Shaping a nanobody against a DUF5655 protein

The target was a DUF5655 domain-containing protein from Xanthomonadales, and the sequence used may cover just one domain of it.

Target sequence: MRNRPTTLVDLYKALESIANSLGPIEFVSRQRYILLRSRRVFADVVVMSDALRLAIHLDRIVTHPLIIKTVAEGRQVTVVTKLRTREDLKAVQLLLREAYELSIA

The site combined strand residues K69 to E73 with loop residues D59, R60, I61, T63, I67 and G74. The binder was a nanobody, numbered here sequentially along its chain and not by an antibody scheme.

Starting nanobody: QVKLEESGGGLVQAGGSLRLSCAASGRLSSFYSMGWFRQTPGKERELVAAIIIANDVAHYADSVKGRFTISRDNAKSTVYLQMNSLKPEDTAVYYCAADSARKGKYYWGPGTQVTVSS

Structure prediction before any mutation:
Amino acid sequence: MRNRPTTLVDLYKALESIANSLGPIEFVSRQRYILLRSRRVFADVVVMSDALRLAIHLDRIVTHPLIIKTVAEGRQVTVVTKLRTREDLKAVQLLLREAYELSIA
Amino acid sequence: QVKLEESGGGLVQAGGSLRLSCAASGRLSSFYSMGWFRQTPGKERELVAAIIIANDVAHYADSVKGRFTISRDNAKSTVYLQMNSLKPEDTAVYYCAADSARKGKYYWGPGTQVTVSS
């Protein structure tokens, strides 16, 4: 049985739901991307044509199959993921929680 | 206090190889992970390769998969990056980085220049 891809709208709504469950946050819209902010920005998302690009701001090196790019500035280590399915989103939700917890500490 | 020192950089022609070394001042087992980042002027430091110290699981940027290999030697407290089939796009300052087992401790070396001429 073939899995059908989640529509990008449904996937973005699932991300919003997970993010809101972490605690108080603000979604700040920019031209091409949405910032997820608590006491500071801990993630951002770009809605691409076929995926969500989710950048997650951490303070450590992380290895994960869905990471397409990792960048560092000072103590911040940002992992960039490309998410196409709800399963992809589930696979990174603990990283998103870690970033949120760092942002309110 | 942890010190990291890179060596092995230099000038090499496209298609060539280099091996970078990163010597740590303490035991590697004190780190959660180690890795290599690279940076060109005006850009962020980008991860090239990382290794989890406890189990040797490695991760590579897509742009270097199949060409670069990260490894380590616990007795020498050293992590290596073997860089094969080098391309001009690999030209950058390469930084060794270590993430300590304690949260919030992240260490950098001073960097070593790698220049790949076409």
């Amino acid at each position: 049985m073939r899995n059908r891809p989640t529509t990008l709208v449904d996937l973005y709504k699932a991300l919003e739901s997970i993010a809101n469950s972490l605690g108080p946050i603000e979604f700040v819209s920019r031209q091409r991307y949405i910032l997820l902010r608590s006491r500071r920005v801990f993630a951002d998302v770009v809605v691409m044509s076929d995926a969500l690009r989710l950048a997650i701001h951490l303070d450590r090196i992380v290895t994960h199959p869905l990471i397409i790019k990792t960048v560092a500035e000072g103590r911040q280590v940002t992992v960039v993921t490309k998410l196409r399915t709800r399963e992809d989103l589930k696979a990174v939700q603990l990283l998103l929680r870690e970033a949120y917890e760092l942002s309110i500490a | 206090q942890v010190k990291l020192e890179e060596s092995g950089g230099g000038l090499v022609q496209a298609g060539g190889s280099l091996r970078l070394s990163c010597a740590a001042s303490g035991r590697l087992s004190s780190f959660y992970s180690m890795g290599w980042f690279r940076q060109t002027p005006g850009k962020e430091r980008e991860l090239v390769a990382a290794i989890i110290i406890a189990n040797d699981v490695a991760h590579y940027a897509d742009s270097v998969k199949g060409r670069f290999t990260i490894s380590r030697d616990n007795a020498k407290s050293t992590v290596y990056l073997q860089m094969n089939s080098l391309k001009p796009e690999d030209t950058a300052v390469y930084y060794c980085a270590a993430d300590s087992a304690r949260k919030g401790k992240y260490y950098w070396g001073p960097g070593t220049q790698v220049t790949v001429s076409s």

All structures and binding effects described here were computed, and none was measured in an experiment.

In the starting model, the nanobody's framework lay along the target strand. Binder R45 and L47 made backbone-to-backbone hydrogen bonds with target A72 and T70. Binder F37 rested against target I61 and A72, W108 against A72, and E44 against V71, close to the like charge of target E73. From the binder's loops, H59 in CDR2 met target T63, while in CDR3, D99 met target R60 and Y106 met I61 and V77. Each variant was built on the best design so far, the reference, and compared with it. Changes always name binder residues.

The first variant combined A50F in CDR2 with D99W in CDR3, and predicted affinity fell. A50 had only grazed target I61 and T63, and D99 had lain against target R60. With the aromatic rings in place, the model found no reliable binding arrangement. Crowding was a plausible cause, but neither change could be blamed individually.

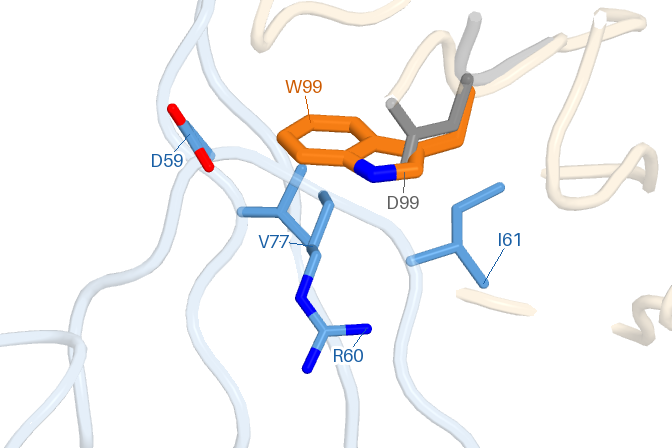
D99W, with the variant laid onto the earlier design's pose near target D59, R60, I61 and V77; the old side chain is gray, the new one orange and the target's residues blue. Here and below, any dashes link polar atoms that lie close in one sampled model; the text counts only contacts that most of the models share.

For Y32S/S33D, both in CDR1, the predicted effect was negative. Y32 had been at the fringe of target R60 and I61, and S33 at the fringe of I61, and the variant could not be placed with confidence. A carboxylate beside an isoleucine might lose water without gaining a partner, though the loss of the tyrosine ring could also have mattered.

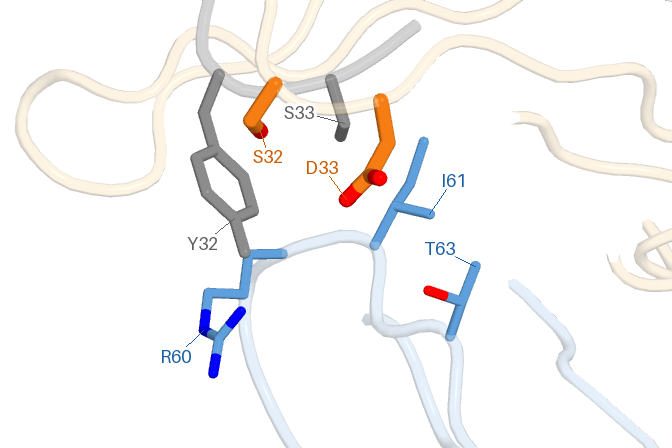
S33D and Y32S, shown with target R60, I61 and T63.

G35I, in CDR1, lowered predicted affinity. The glycine had made only glancing contact with target I61, and the isoleucine variant had no dependable pose. Pairing two hydrophobic side chains can look attractive, but the glycine may have been leaving room that I61 needed.

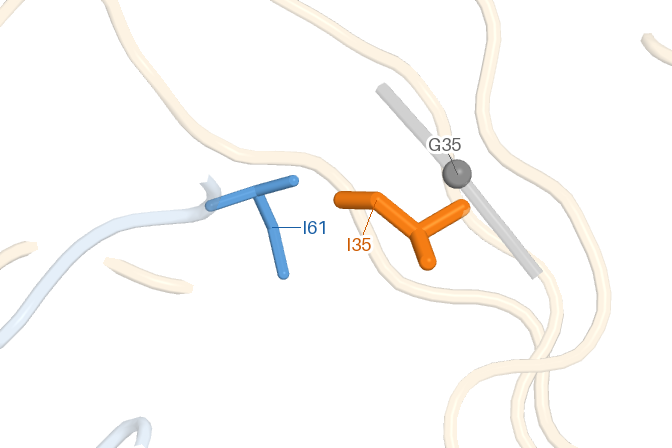
G35I beside target I61.

With G104R in CDR3, predicted affinity stayed about level. The glycine had brushed target D59 and R75, and the arginine brushed D59, E98 and L102, while binder Y106 picked up contact with target R60. Despite the nearby acids, no salt bridge appeared, which may explain why the charge added little. The reference kept its glycine.

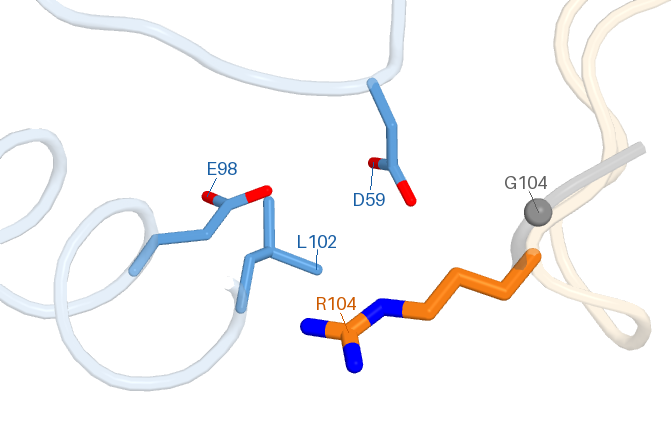
G104R with target D59, E98 and L102.

A97L, at the base of CDR3, had a negative predicted effect. The alanine had only just reached target I61, and with leucine the model no longer settled on a pose. As at position 35, the likely lesson was that a light contact need not mean there is space to fill.

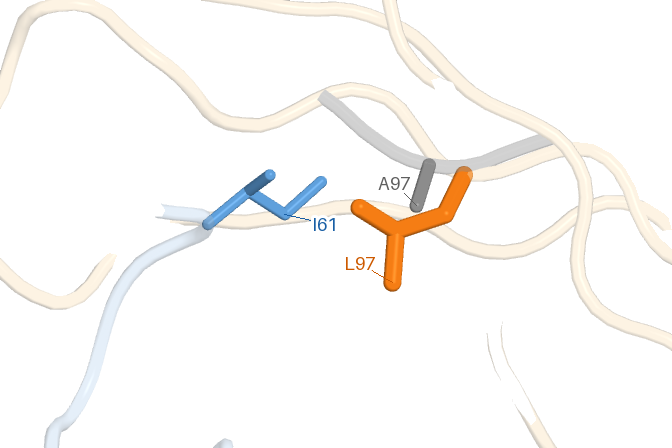
A97L next to target I61.

Next came S33R/I52F, in CDR1 and CDR2, and predicted affinity dropped. S33 had skimmed target I61 and I52 had skimmed T63, but the variant's placement was too uncertain to assign new contacts. Either the long, charged arginine or the rigid phenyl ring could have obstructed the approach. The starting design remained the reference.

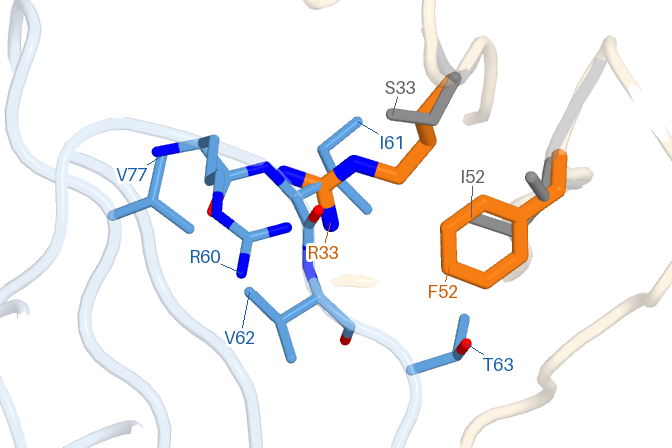
I52F and S33R, with the variant laid onto the earlier design's pose near target R60, I61, V62, T63 and V77.

With S33A alone, predicted affinity rose. The alanine touched target I61 as lightly as the serine had, but binder D99 gained a hydrogen bond to the backbone of I61. Removing a hydroxyl beside this hydrophobic residue may have let the loops settle closer, a reading consistent with the setbacks of the pairs that put charges here. This variant became the reference.

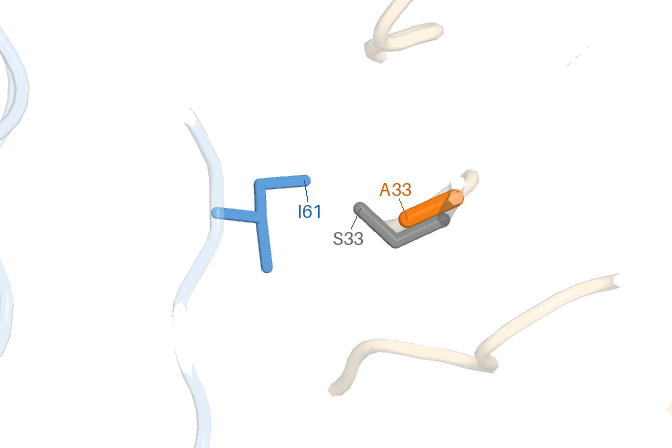
S33A beside target I61.

Y32W left predicted affinity essentially unchanged. The tryptophan, like the tyrosine, made only marginal contact with target R60 and I61. The larger ring apparently found no extra surface to cover, and the change was not kept.

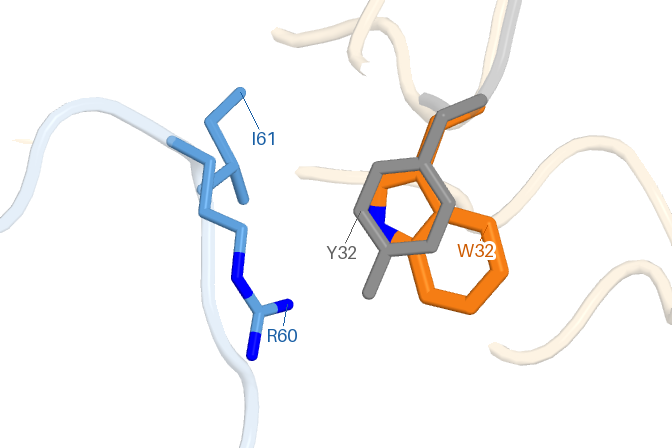
Y32W with target R60 and I61.

The predicted effect of G104W was negative. In the current reference, the backbone of G104 formed a hydrogen bond with target R75, and the tryptophan variant gave no trustworthy pose. Arginine had been tolerated here on the starting design, so size alone was an incomplete explanation. A rigid ring may have been harder to accommodate than a flexible chain.

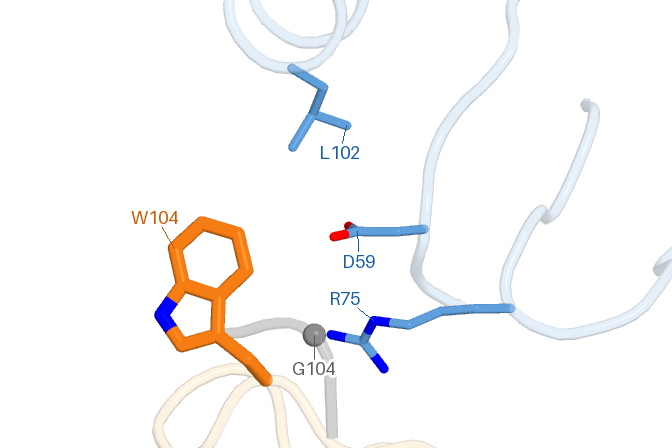
G104W with target D59, R75 and L102.

Under Y32F/Y106Q, predicted affinity fell sharply. Y32 had been peripheral to target R60 and I61, whereas Y106 had rested on target V77, and the variant lacked a well-defined pose. Position 32 had already accepted another aromatic residue, so suspicion leaned toward the glutamine, although the pair did not isolate it.

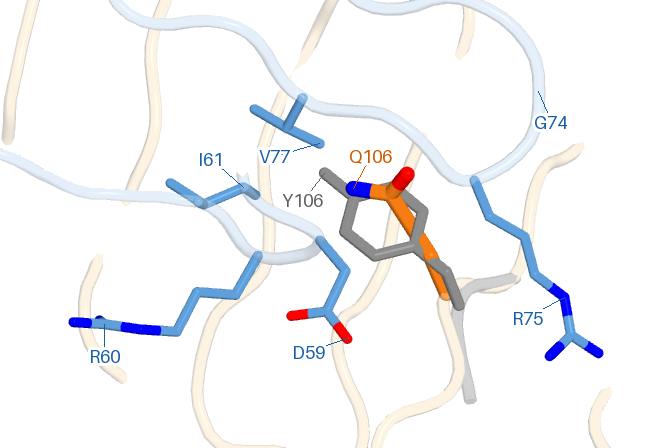
Y106Q, with the variant laid onto the earlier design's pose near target D59, R60, I61, G74, R75 and V77.

H59D, in CDR2, had a strongly negative predicted effect. The binder's histidine had both lain against target T63 and hydrogen-bonded to it, and with aspartate no convincing complex emerged. A histidine ring offers a flat surface together with a polar partner for threonine. The shorter, charged aspartate probably could not supply both.

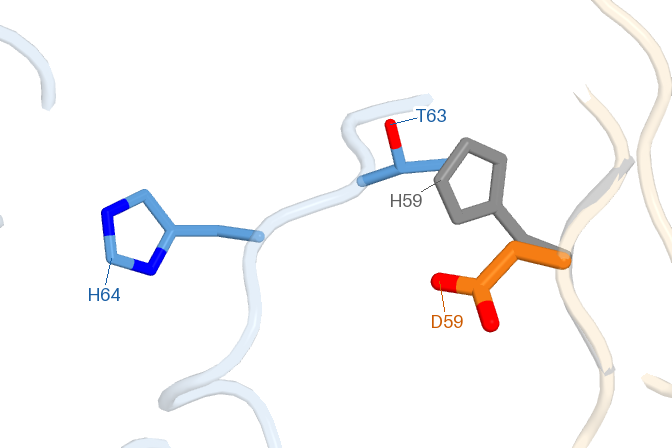
H59D, with the variant laid onto the earlier design's pose near target T63 and H64.

A50Q/D99Q brought a large fall in predicted affinity. A50 had sat at the edge of target I61, while D99 had pressed against R60 and I61 and bonded to the I61 backbone. The model could not position the variant reliably. Glutamine can form hydrogen bonds, but it is longer than either original residue, and one or both may have been too long.

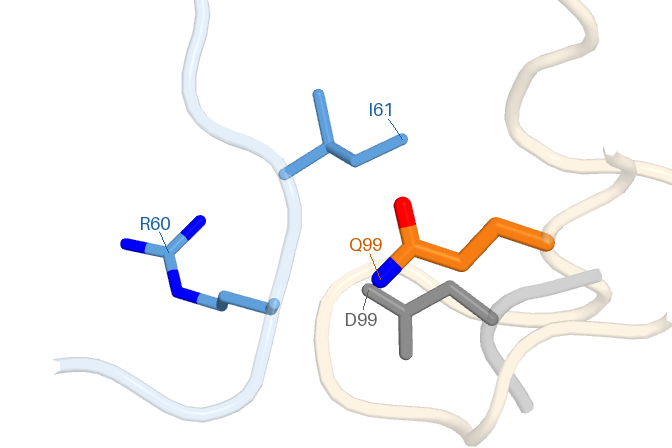
D99Q with target R60 and I61.

D99W was then tried by itself, and predicted affinity again fell steeply. The aspartate's contacts with target R60 and I61, including the bond to the backbone, gave way to an uncertain pose. On this reference, the tryptophan needed no accompanying change to do harm. That suggested a confined spot where a compact polar group fitted better than a broad ring.

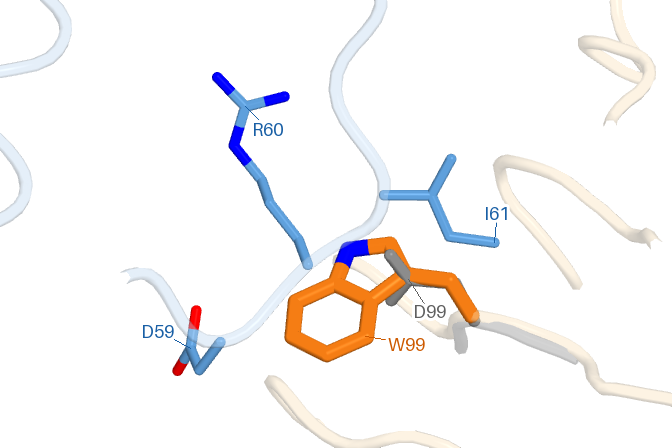
D99W, with the variant laid onto the earlier design's pose near target D59, R60 and I61.

Y32S on its own had a roughly neutral predicted effect. The tyrosine's faint contacts with target R60 and I61 disappeared, and the serine made no lasting ones, so the ring seemed dispensable. In hindsight this pointed to S33D as the likelier problem in the earlier pair, though that pair had a different background. The reference still carried only S33A.

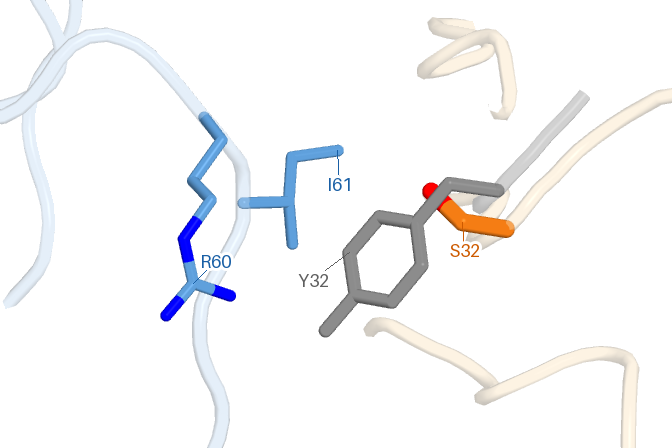
Y32S with target R60 and I61.

For Y32E/D99S, predicted affinity rose substantially. E32 lightly touched target R60, where the tyrosine had grazed both R60 and I61. S99 kept the contact with R60 and the hydrogen bond to the I61 backbone, though it no longer lay against I61, and binder F37 gained contact with target T70. Serine may have preserved the bond without the cost of burying a charge, while glutamate kept a negative charge near the arginine. These modest contact shifts did not fully explain so large a gain, and neither change could take sole credit. Both joined S33A in the new reference.

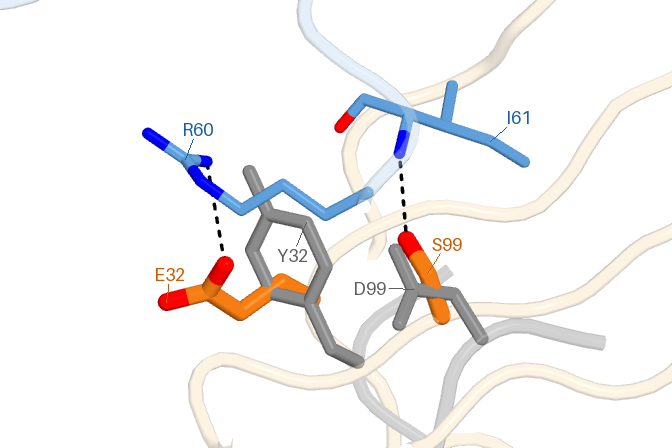
D99S and Y32E with target R60 and I61.

Y106T, in CDR3, had a positive predicted effect. In the latest reference, the tyrosine had lain against target D59 and R75 and hydrogen-bonded to the backbone of G74, R75 and Q76. The threonine bonded instead to the backbone of target D59. Losing those contacts would not by itself explain an improvement. Perhaps a short side chain let CDR3 sit closer to the target loop, something the longer glutamine tried earlier might not have allowed. The change was kept.

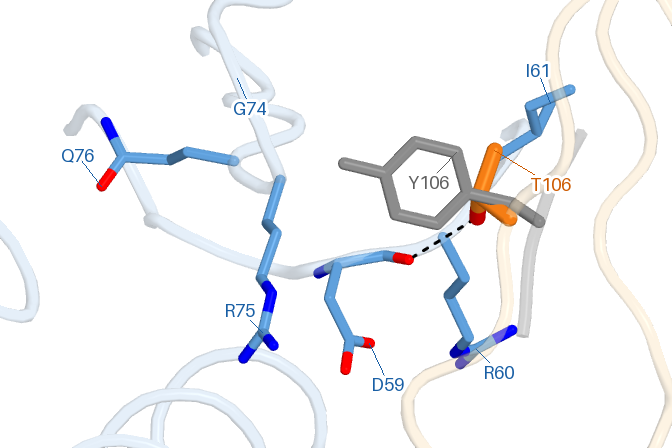
Y106T with target D59, R60, I61, G74, R75 and Q76.

The best design overall was therefore Y32E/S33A/D99S/Y106T, with predicted affinity far above that of the start and a confidently modelled interface.

Final nanobody: QVKLEESGGGLVQAGGSLRLSCAASGRLSSFEAMGWFRQTPGKERELVAAIIIANDVAHYADSVKGRFTISRDNAKSTVYLQMNSLKPEDTAVYYCAASSARKGKTYWGPGTQVTVSS

In this model, binder E32 formed a salt bridge with target R60, A33 rested on I61, and S99 lay against both R60 and I61.

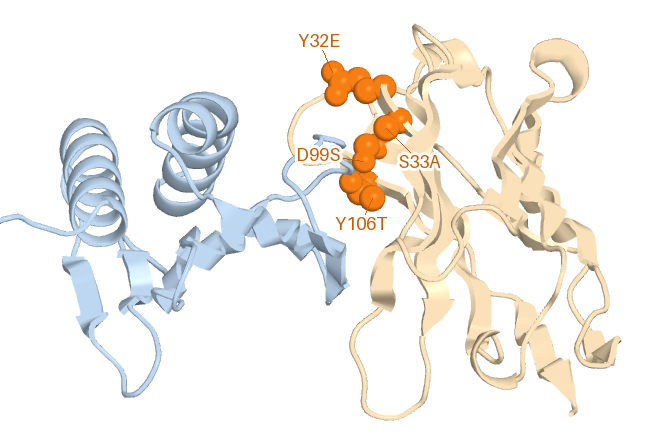
The whole final complex, with the target in pale blue, the binder in pale orange and the side chains that differ from the start as orange spheres.

The predictions favored a binder that pairs with the target's strand and fits closely around its R60 and I61 loop. At the strand, the backbones of binder R45 and L47 held target A72 and T70, supported by aromatic F37 and W108 and by E44 against V71, although none of these positions was varied. Target T63 was better served by histidine than by aspartate at binder position 59. Around the loop, the favored residues were alanine at 33, a short polar threonine at 106, and an acid at 32 together with a small hydrogen-bonding serine at 99.

What the predictions discouraged was mostly bulk near target I61: isoleucine at binder position 35, leucine at 97 and tryptophan at 99, as well as tryptophan farther out at 104. Larger residues at 50 and 52, charges at 33 and glutamine at 99 or 106 also fared poorly, but were tested only in pairs. In these models, the target preferred small side chains around I61, with polar groups placed to meet its backbone and R60.